User: An arginine on a loop of the target, a putative pre-16S rRNA nuclease from Armatimonas, sits among the helices of a 79-residue minibinder. What surrounds it?

Target: MRLLGVDLGTKRIGIAVTDELGFGAYPRTTLARARSRAEDIAAILAWAEREAAEAIVIGLPLSFQGTKNDWTLHCERFAAALGESTALPIILQDEFLSSQEAQADLIAAGVSRKRRDAVIDQAAAVRILESYLKSQ

Starting binder: SWSEAYDALLAKVEELKKESGEKAEEMEKELGEEFAELLADMLENGASEAFILDTFYAANEFVEGNPRLKALDDAWFDQ

Folding the sequences together gives this model.
């Protein structure tokens, strides 16, 4: 089953996909957040169509204690609105990841800030899909 | 609090949905100024980024053509 993975950030959205059988996950792109939720949703759905995705997996950021914060609520609201705009199944995948070590490695390698942000966002979307696939 | 102000504005949005014509235009204009005031205060005083983004999305879904709100959008989204 081909899945579209979505990492919602403050300024950017990371996009990844699985293969047709759901064995691996691969980065695709980074989208800038639009000024409206409807525009963000339209961009995600355009990518879901482009990749022939059969479901969309959105990362749900939780604290280490598993409690909800403002980002959790934002992602839940976004997922609900997305579900009203498509017949595709919308899956929330619990996520406890930190990007701090990945960013430090890229800084040490001399990667520009813009390139680091894109790499980190897409990698987060891949990890969201990998976590979902392992939980199945 | 910001949460109370946000909830009050969403309640006014629900009232706007029930109106049409000139009254709806007047309510939208007033809401645009109120959203811009809330967002300006949140930005100046360090509200969470998630809450700021949700407030922009609420404002931009229901309000169009407000110059102050547009200026805040441009500063936040930086495009």
């Amino acid at each position: 089953m081909r899945l579209l993975g979505v990492d919602l950030g403050t300024k950017r959205i990371g996009i990844a996909v699985t293969d047709e059988l759901g064995f691996g996950a691969y980065p695709r792109t980074t989208l800038a957040r639009a000024r409206s939720r409807a525009e963000d949703i339209a961009a995600i759905l355009a990518w879901a169509e482009r990749e022939a995705a059969e479901a969309i997996v959105i990362g749900l950021p939780l604290s280490f204690q598993g409690t909800k914060n403002d980002w959790t609520l934002h992602c839940e609201r976004f997922a609900a609105a997305l579900g009203e705009s498509t017949a595709l199944p919308i899956i929330l995948q619990d996520e406890f990841l930190s990007s701090q070590e990945a960013q430090a490695d890229l800084i040490a390698a001399g990667v520009s800030r813009k390139r680091r942000d894109a790499v980190i966002d897409q990698a987060a979307a891949v990890r969201i899909l990998e976590s979902y696939l392992k939980s199945q | 609090s910001w949460s109370e102000a946000y909830d009050a504005l969403l309640a006014k949005v629900e009232e706007l949905k029930k109106e049409s014509g000139e009254k709806a235009e007047e309510m939208e204009k007033e809401l645009g100024e109120e959203f811009a005031e809330l967002l300006a205060d949140m930005l100046e005083n360090g509200a969470s980024e998630a809450f700021i983004l949700d407030t922009f999305y609420a404002a931009n879904e229901f309000v169009e053509g407000n110059p102050r709100l547009k200026a805040l959008d441009d500063a936040w989204f930086d495009q």

Advisor: That is the target's Arg35. The site also includes Thr10 and Lys11 on another loop, and Asp70, Trp71, His74 and Arg77 on a helix. The binder meets it mainly with helices 3 and 4. All structures and effects on binding here are a model's predictions, not measurements. Each trial is compared with the parent, the best design so far, and changes always name binder residues.

User: What does D74K do, in helix 4?

Advisor: It comes out ahead in the prediction and is kept. Asp74 forms a salt bridge with the target's Arg35, whereas lysine hardly reaches it. The contacts don't explain the gain.

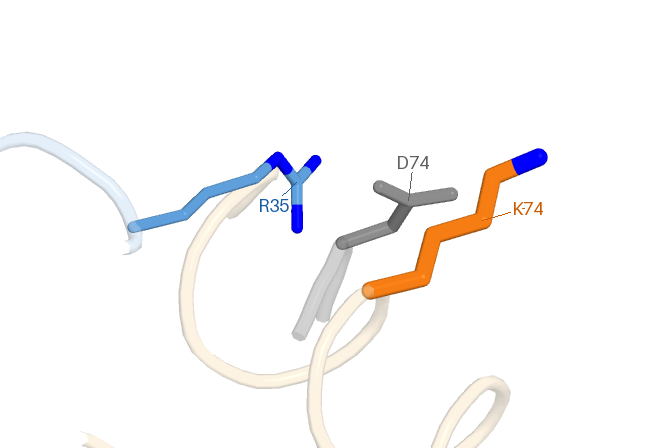
D74K beside the target's Arg35, with the old side chain gray, the new one orange and target residues blue. These views use one predicted model apiece and draw its polar contacts as dashes; only those that persist from model to model count as bonds in the text.

User: And A50G, in helix 3?

Advisor: This is computed to be strongly unfavorable. Ala50 rests against the target's Asp70 and Trp71, and with glycine no reliable complex emerges. Losing the methyl group probably costs both packing and helix stability.

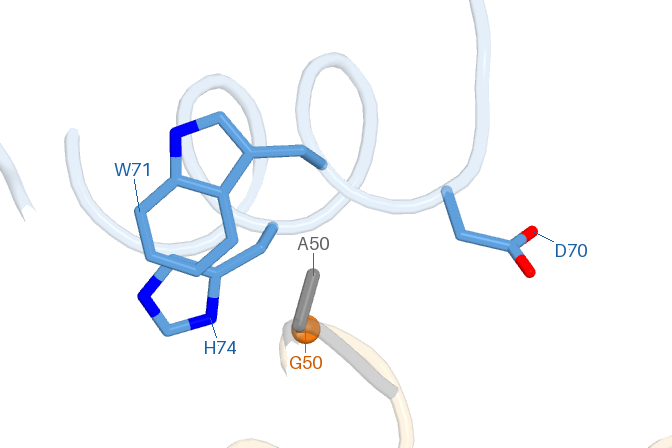
A50G with the target's Asp70, Trp71 and His74.

User: How does D54E fare, in the same helix?

Advisor: It comes out far behind in the prediction. Asp54 packs against and hydrogen-bonds to the target's His74, and pairs with its Arg77. Glutamate keeps the hydrogen bond but loses the packing and pairs with the target's Arg37 instead, suggesting that length matters as well as charge.

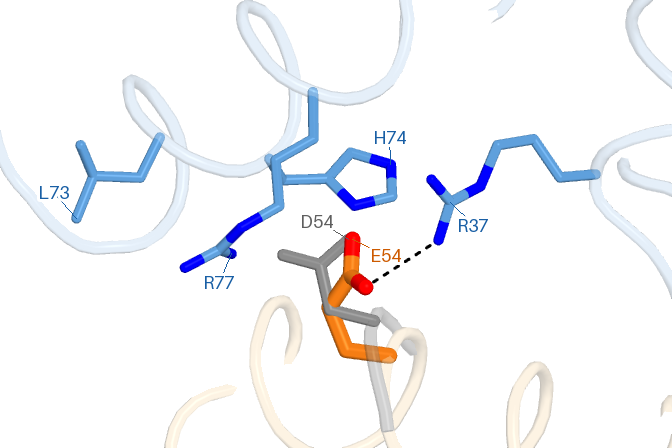
D54E with the target's Arg37, Leu73, His74 and Arg77.

User: What about D54L?

Advisor: Leucine is computed to be highly unfavorable, leaving the binder's placement uncertain. It branches like aspartate but cannot supply the hydrogen bond or salt bridge.

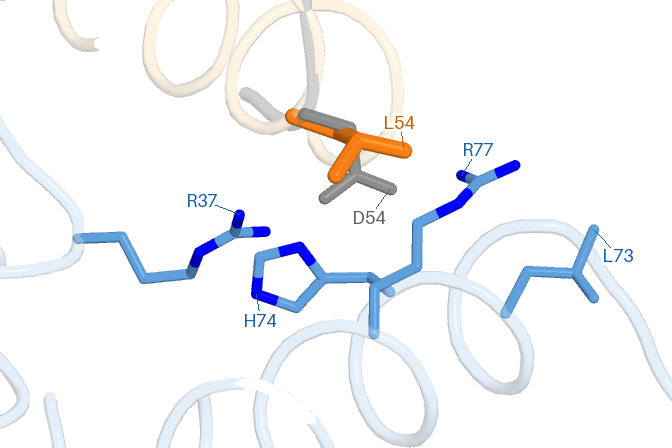
D54L laid onto the parent's pose, near the target's Arg37, Leu73, His74 and Arg77.

User: What happens with F77L, in helix 4?

Advisor: The variant comes out behind in the prediction. Phe77 lies against the target's Ala34 and Arg35, while leucine reaches only Arg35. The binder also loses Tyr57's hydrogen bond to the Ala34 backbone and Asp78's salt bridge to Arg35. A ring may support this loop better.

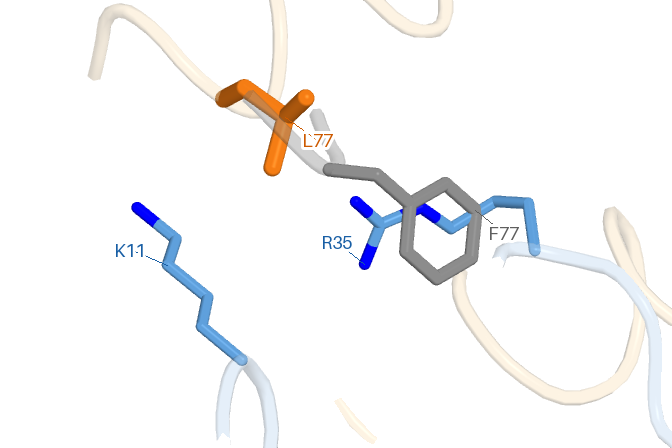
F77L near the target's Lys11 and Arg35, with the old binder laid onto the new pose.

User: And E49D, at the start of helix 3?

Advisor: It is computed to be favorable and joins Lys74 in the parent. Both acids pack against the target's Thr10, so the contacts leave the advantage unexplained.

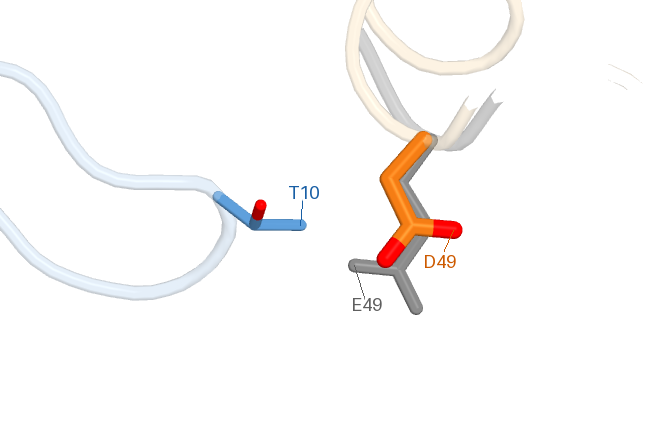
E49D beside the target's Thr10.

User: How about L53F, a turn further along?

Advisor: Phenylalanine comes out far behind in the prediction. Leu53 nestles against the target's His74, and the variant finds no dependable docking position. The ring may be too bulky.

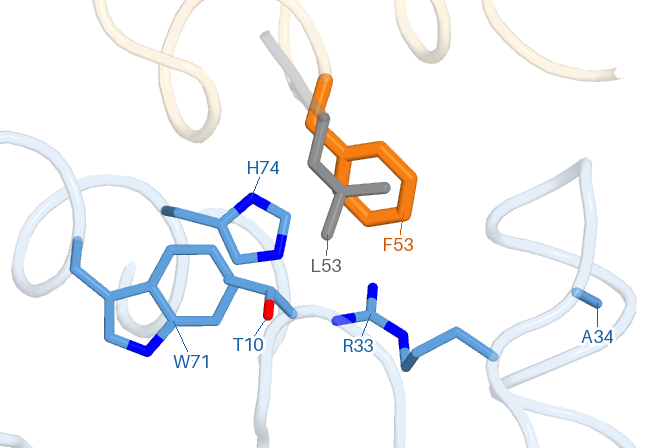
L53F with the target's Thr10, Arg33, Ala34, Trp71 and His74.

User: What does K74D do?

Advisor: The reversal comes out ahead in the prediction and is carried forward. Aspartate restores the salt bridge to the target's Arg35, although the binder's Lys70 now sits near that like charge. Opposite swaps have each been favored, before and after E49D, so the charge preference here is uncertain.

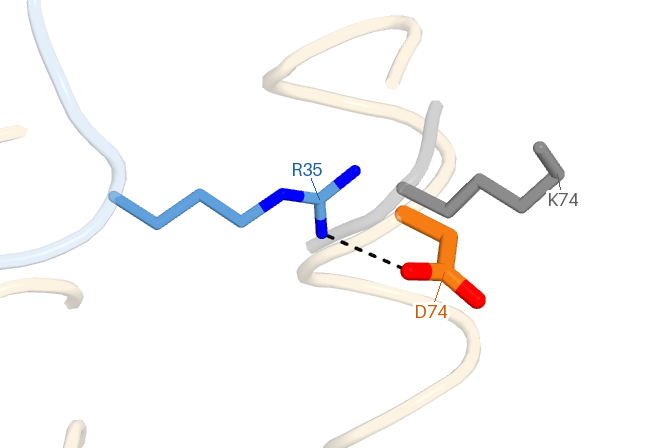
K74D beside the target's Arg35.

User: And F56Q, in helix 3?

Advisor: That change is computed to be very unfavorable. Neither residue touches the target consistently, but the binder's Asn60 loses its packing on the target's Ser36, and contacts around Arg35 shift. Phe56 may support the binder's own fold.

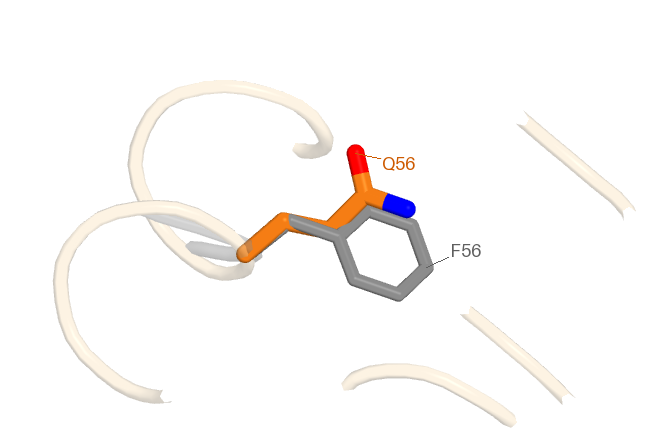
F56Q, with no target residue close enough to draw.

User: What about S48Y/D49Q, where a loop enters helix 3?

Advisor: Together they come out far behind in the prediction. Ser48 hydrogen-bonds to and packs against the target's Asp70, while Asp49 only grazes Thr10. The variant has no trustworthy pose. Tyrosine might crowd Asp70, but the effects cannot be separated.

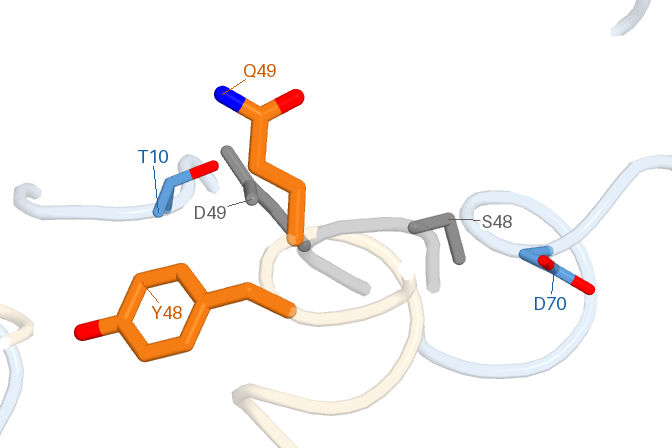
S48Y/D49Q laid onto the parent's pose, near the target's Thr10 and Asp70.

User: How does L53E/F77L do?

Advisor: The pair is computed to be strongly unfavorable. The parent packs these positions against the target's His74, Ala34 and Arg35, but the variant's placement is unresolved. F77L alone does less harm in an earlier parent, hinting that a charge at 53 adds to the cost.

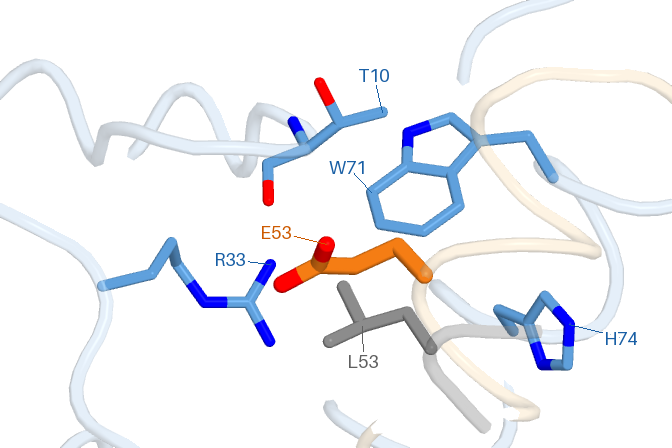
L53E with the target's Thr10, Arg33, Trp71 and His74.

User: And Y57A, in helix 3?

Advisor: Alanine comes out far behind in the prediction, with no convincing complex. Tyr57 hydrogen-bonds to the target's Arg33, Asp40 and Ala34 backbone, and packs along Arg33, Arg35, Ser36 and Arg37. A methyl group presumably replaces neither the broad ring nor its hydroxyl.

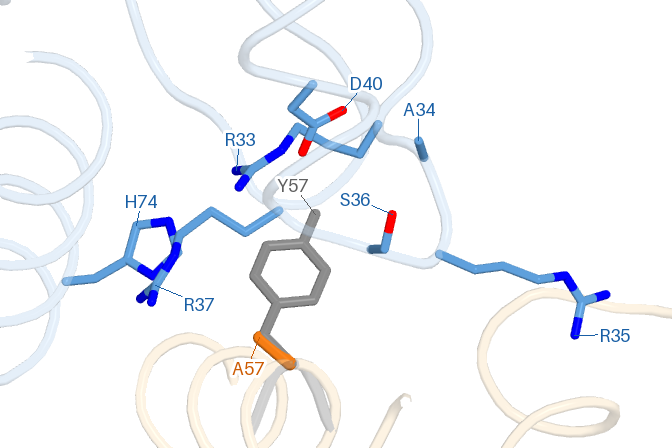
Y57A laid onto the parent's pose, near the target's Arg33 through Arg37, Asp40 and His74.

User: What happens with D54N/D74E?

Advisor: The combination is computed to be highly unfavorable and yields no settled pose. Asparagine removes the charge that pairs with the target's Arg77, while glutamate lengthens the partner of Arg35. Earlier trials make position 54 the likelier cause, but neither change is isolated.

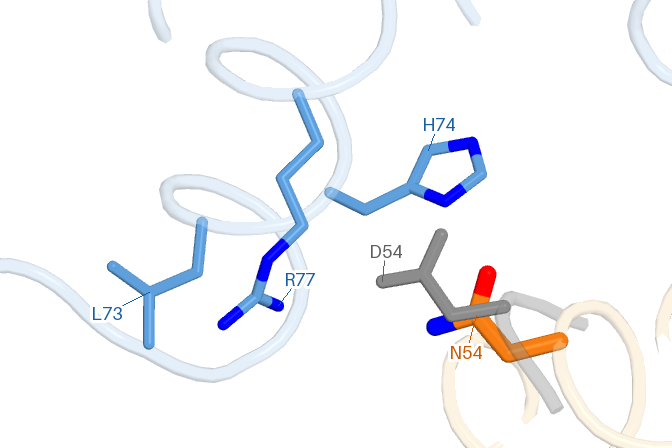
D54N with the target's Leu73, His74 and Arg77.

User: How about F77M?

Advisor: Methionine comes out behind in the prediction. It packs on the target's Lys11 instead of Ala34 and Arg35. The binder's Leu53 and Tyr57 gain packing on the target helix, but Tyr57 loses contact with Arg35 and the Ala34 backbone. Again, a ring seems better suited to this loop.

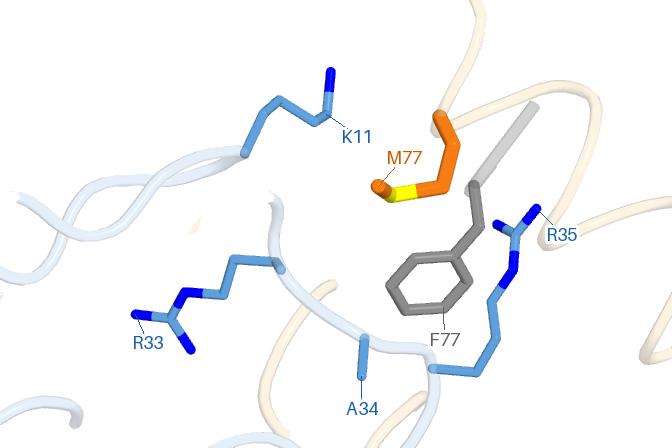
F77M with the target's Lys11, Arg33, Ala34 and Arg35.

User: And L53Y?

Advisor: Tyrosine is computed to be very unfavorable. Leucine's packing on the target's His74 gives way to an uncertain arrangement, as with phenylalanine, which is consistent with crowding.

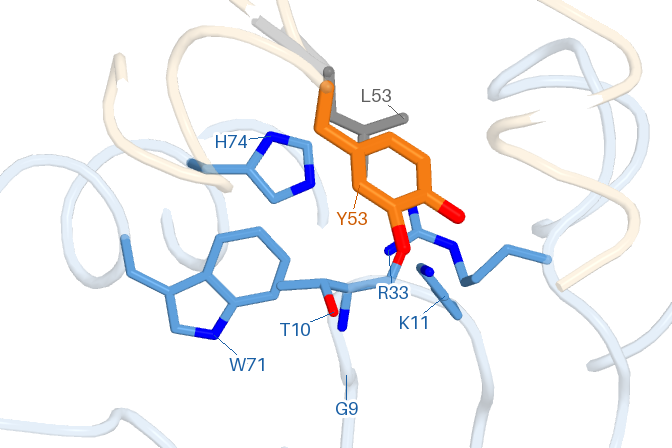
L53Y with the target's Gly9, Thr10, Lys11, Arg33, Trp71 and His74.

User: What does D7N do, in helix 1?

Advisor: It comes out about level in the prediction, so the parent stays. Neither side chain makes lasting contact with the target.

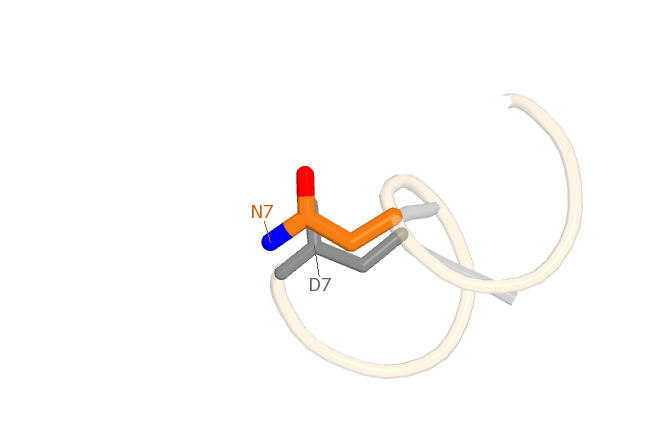
D7N, with no target residue near enough to show.

User: What about L53A?

Advisor: Alanine comes out far behind in the prediction and gives no reliable docking. It is probably too short to reach the target's His74 as leucine does. With the rings also disfavored, this spot appears to need a close fit.

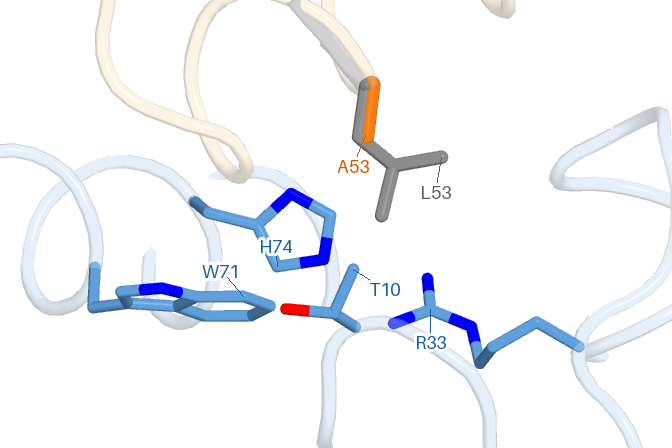
L53A laid onto the parent's pose, near the target's Thr10, Arg33, Trp71 and His74.

User: And D73S/F77Y, both in helix 4?

Advisor: This pair is computed to be favorable and becomes the parent. Ser73 hydrogen-bonds to the target's Arg35, replacing a salt bridge, and Tyr77 keeps a ring against Arg35 but leaves Ala34. The binder's Leu53, Tyr57 and Asn60 gain packing on Arg33, His74 and Arg35, respectively. Hydrogen bonds to the Ala34 and Arg35 backbone disappear, as does Asn60's packing on Ser36. The new packing may outweigh those losses, though neither change can be credited alone.

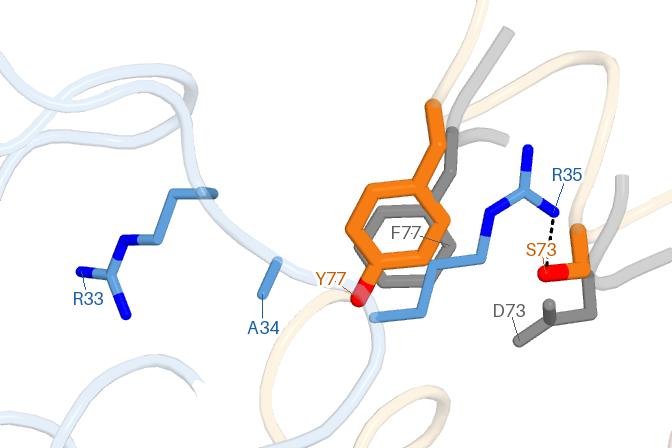
D73S/F77Y with the target's Arg33, Ala34 and Arg35.

User: Which design is best overall?

Advisor: The one carrying E49D/D73S/F77Y, with position 74 back to aspartate. It comes out far ahead of the start in the prediction, and its interface is modelled with confidence.

Final binder: SWSEAYDALLAKVEELKKESGEKAEEMEKELGEEFAELLADMLENGASDAFILDTFYAANEFVEGNPRLKALSDAWYDQ

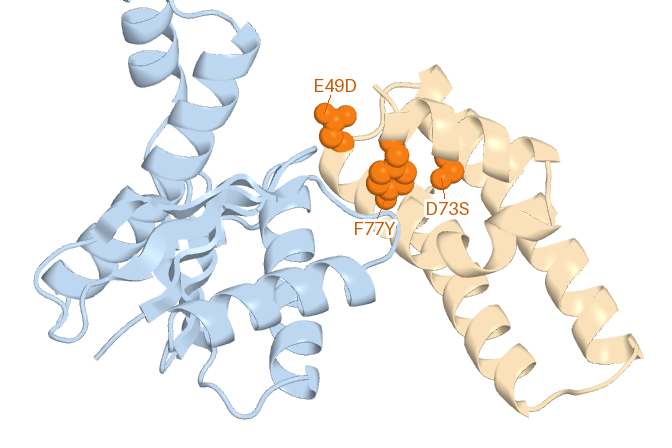
The final complex, with the target pale blue, the binder pale orange and side chains differing from the start as orange spheres.

User: So what does this target want from a binder?

Advisor: The predictions favor a closely fitted helix 3. That means Ala50 against the target's Asp70 and Trp71, a medium-sized hydrophobic Leu53 against His74, and a short acid, Asp54, joining His74 and Arg77. Tyr57 supplies a ring along the Arg35 loop and hydrogen bonds to Arg33 and Asp40. Nearby, the best design keeps a small polar Ser48 at the target's Asp70, and aspartate is preferred to glutamate at 49.

On helix 4, they favor an aromatic residue at 77 against the target's Arg35, with tyrosine tested only alongside Ser73. The binder's Asp74 and Asp78 pair with that arginine, though the need for an acid at 74 is unsettled. Its Trp76, never varied, contacts the target's Thr10 and Lys11.

The predictions argue against glycine at 50, rings or alanine at 53, a longer acid or leucine at 54, alanine at 57, and leucine or methionine at 77. They also favor keeping the binder's Phe56, even though it makes no steady contact with the target.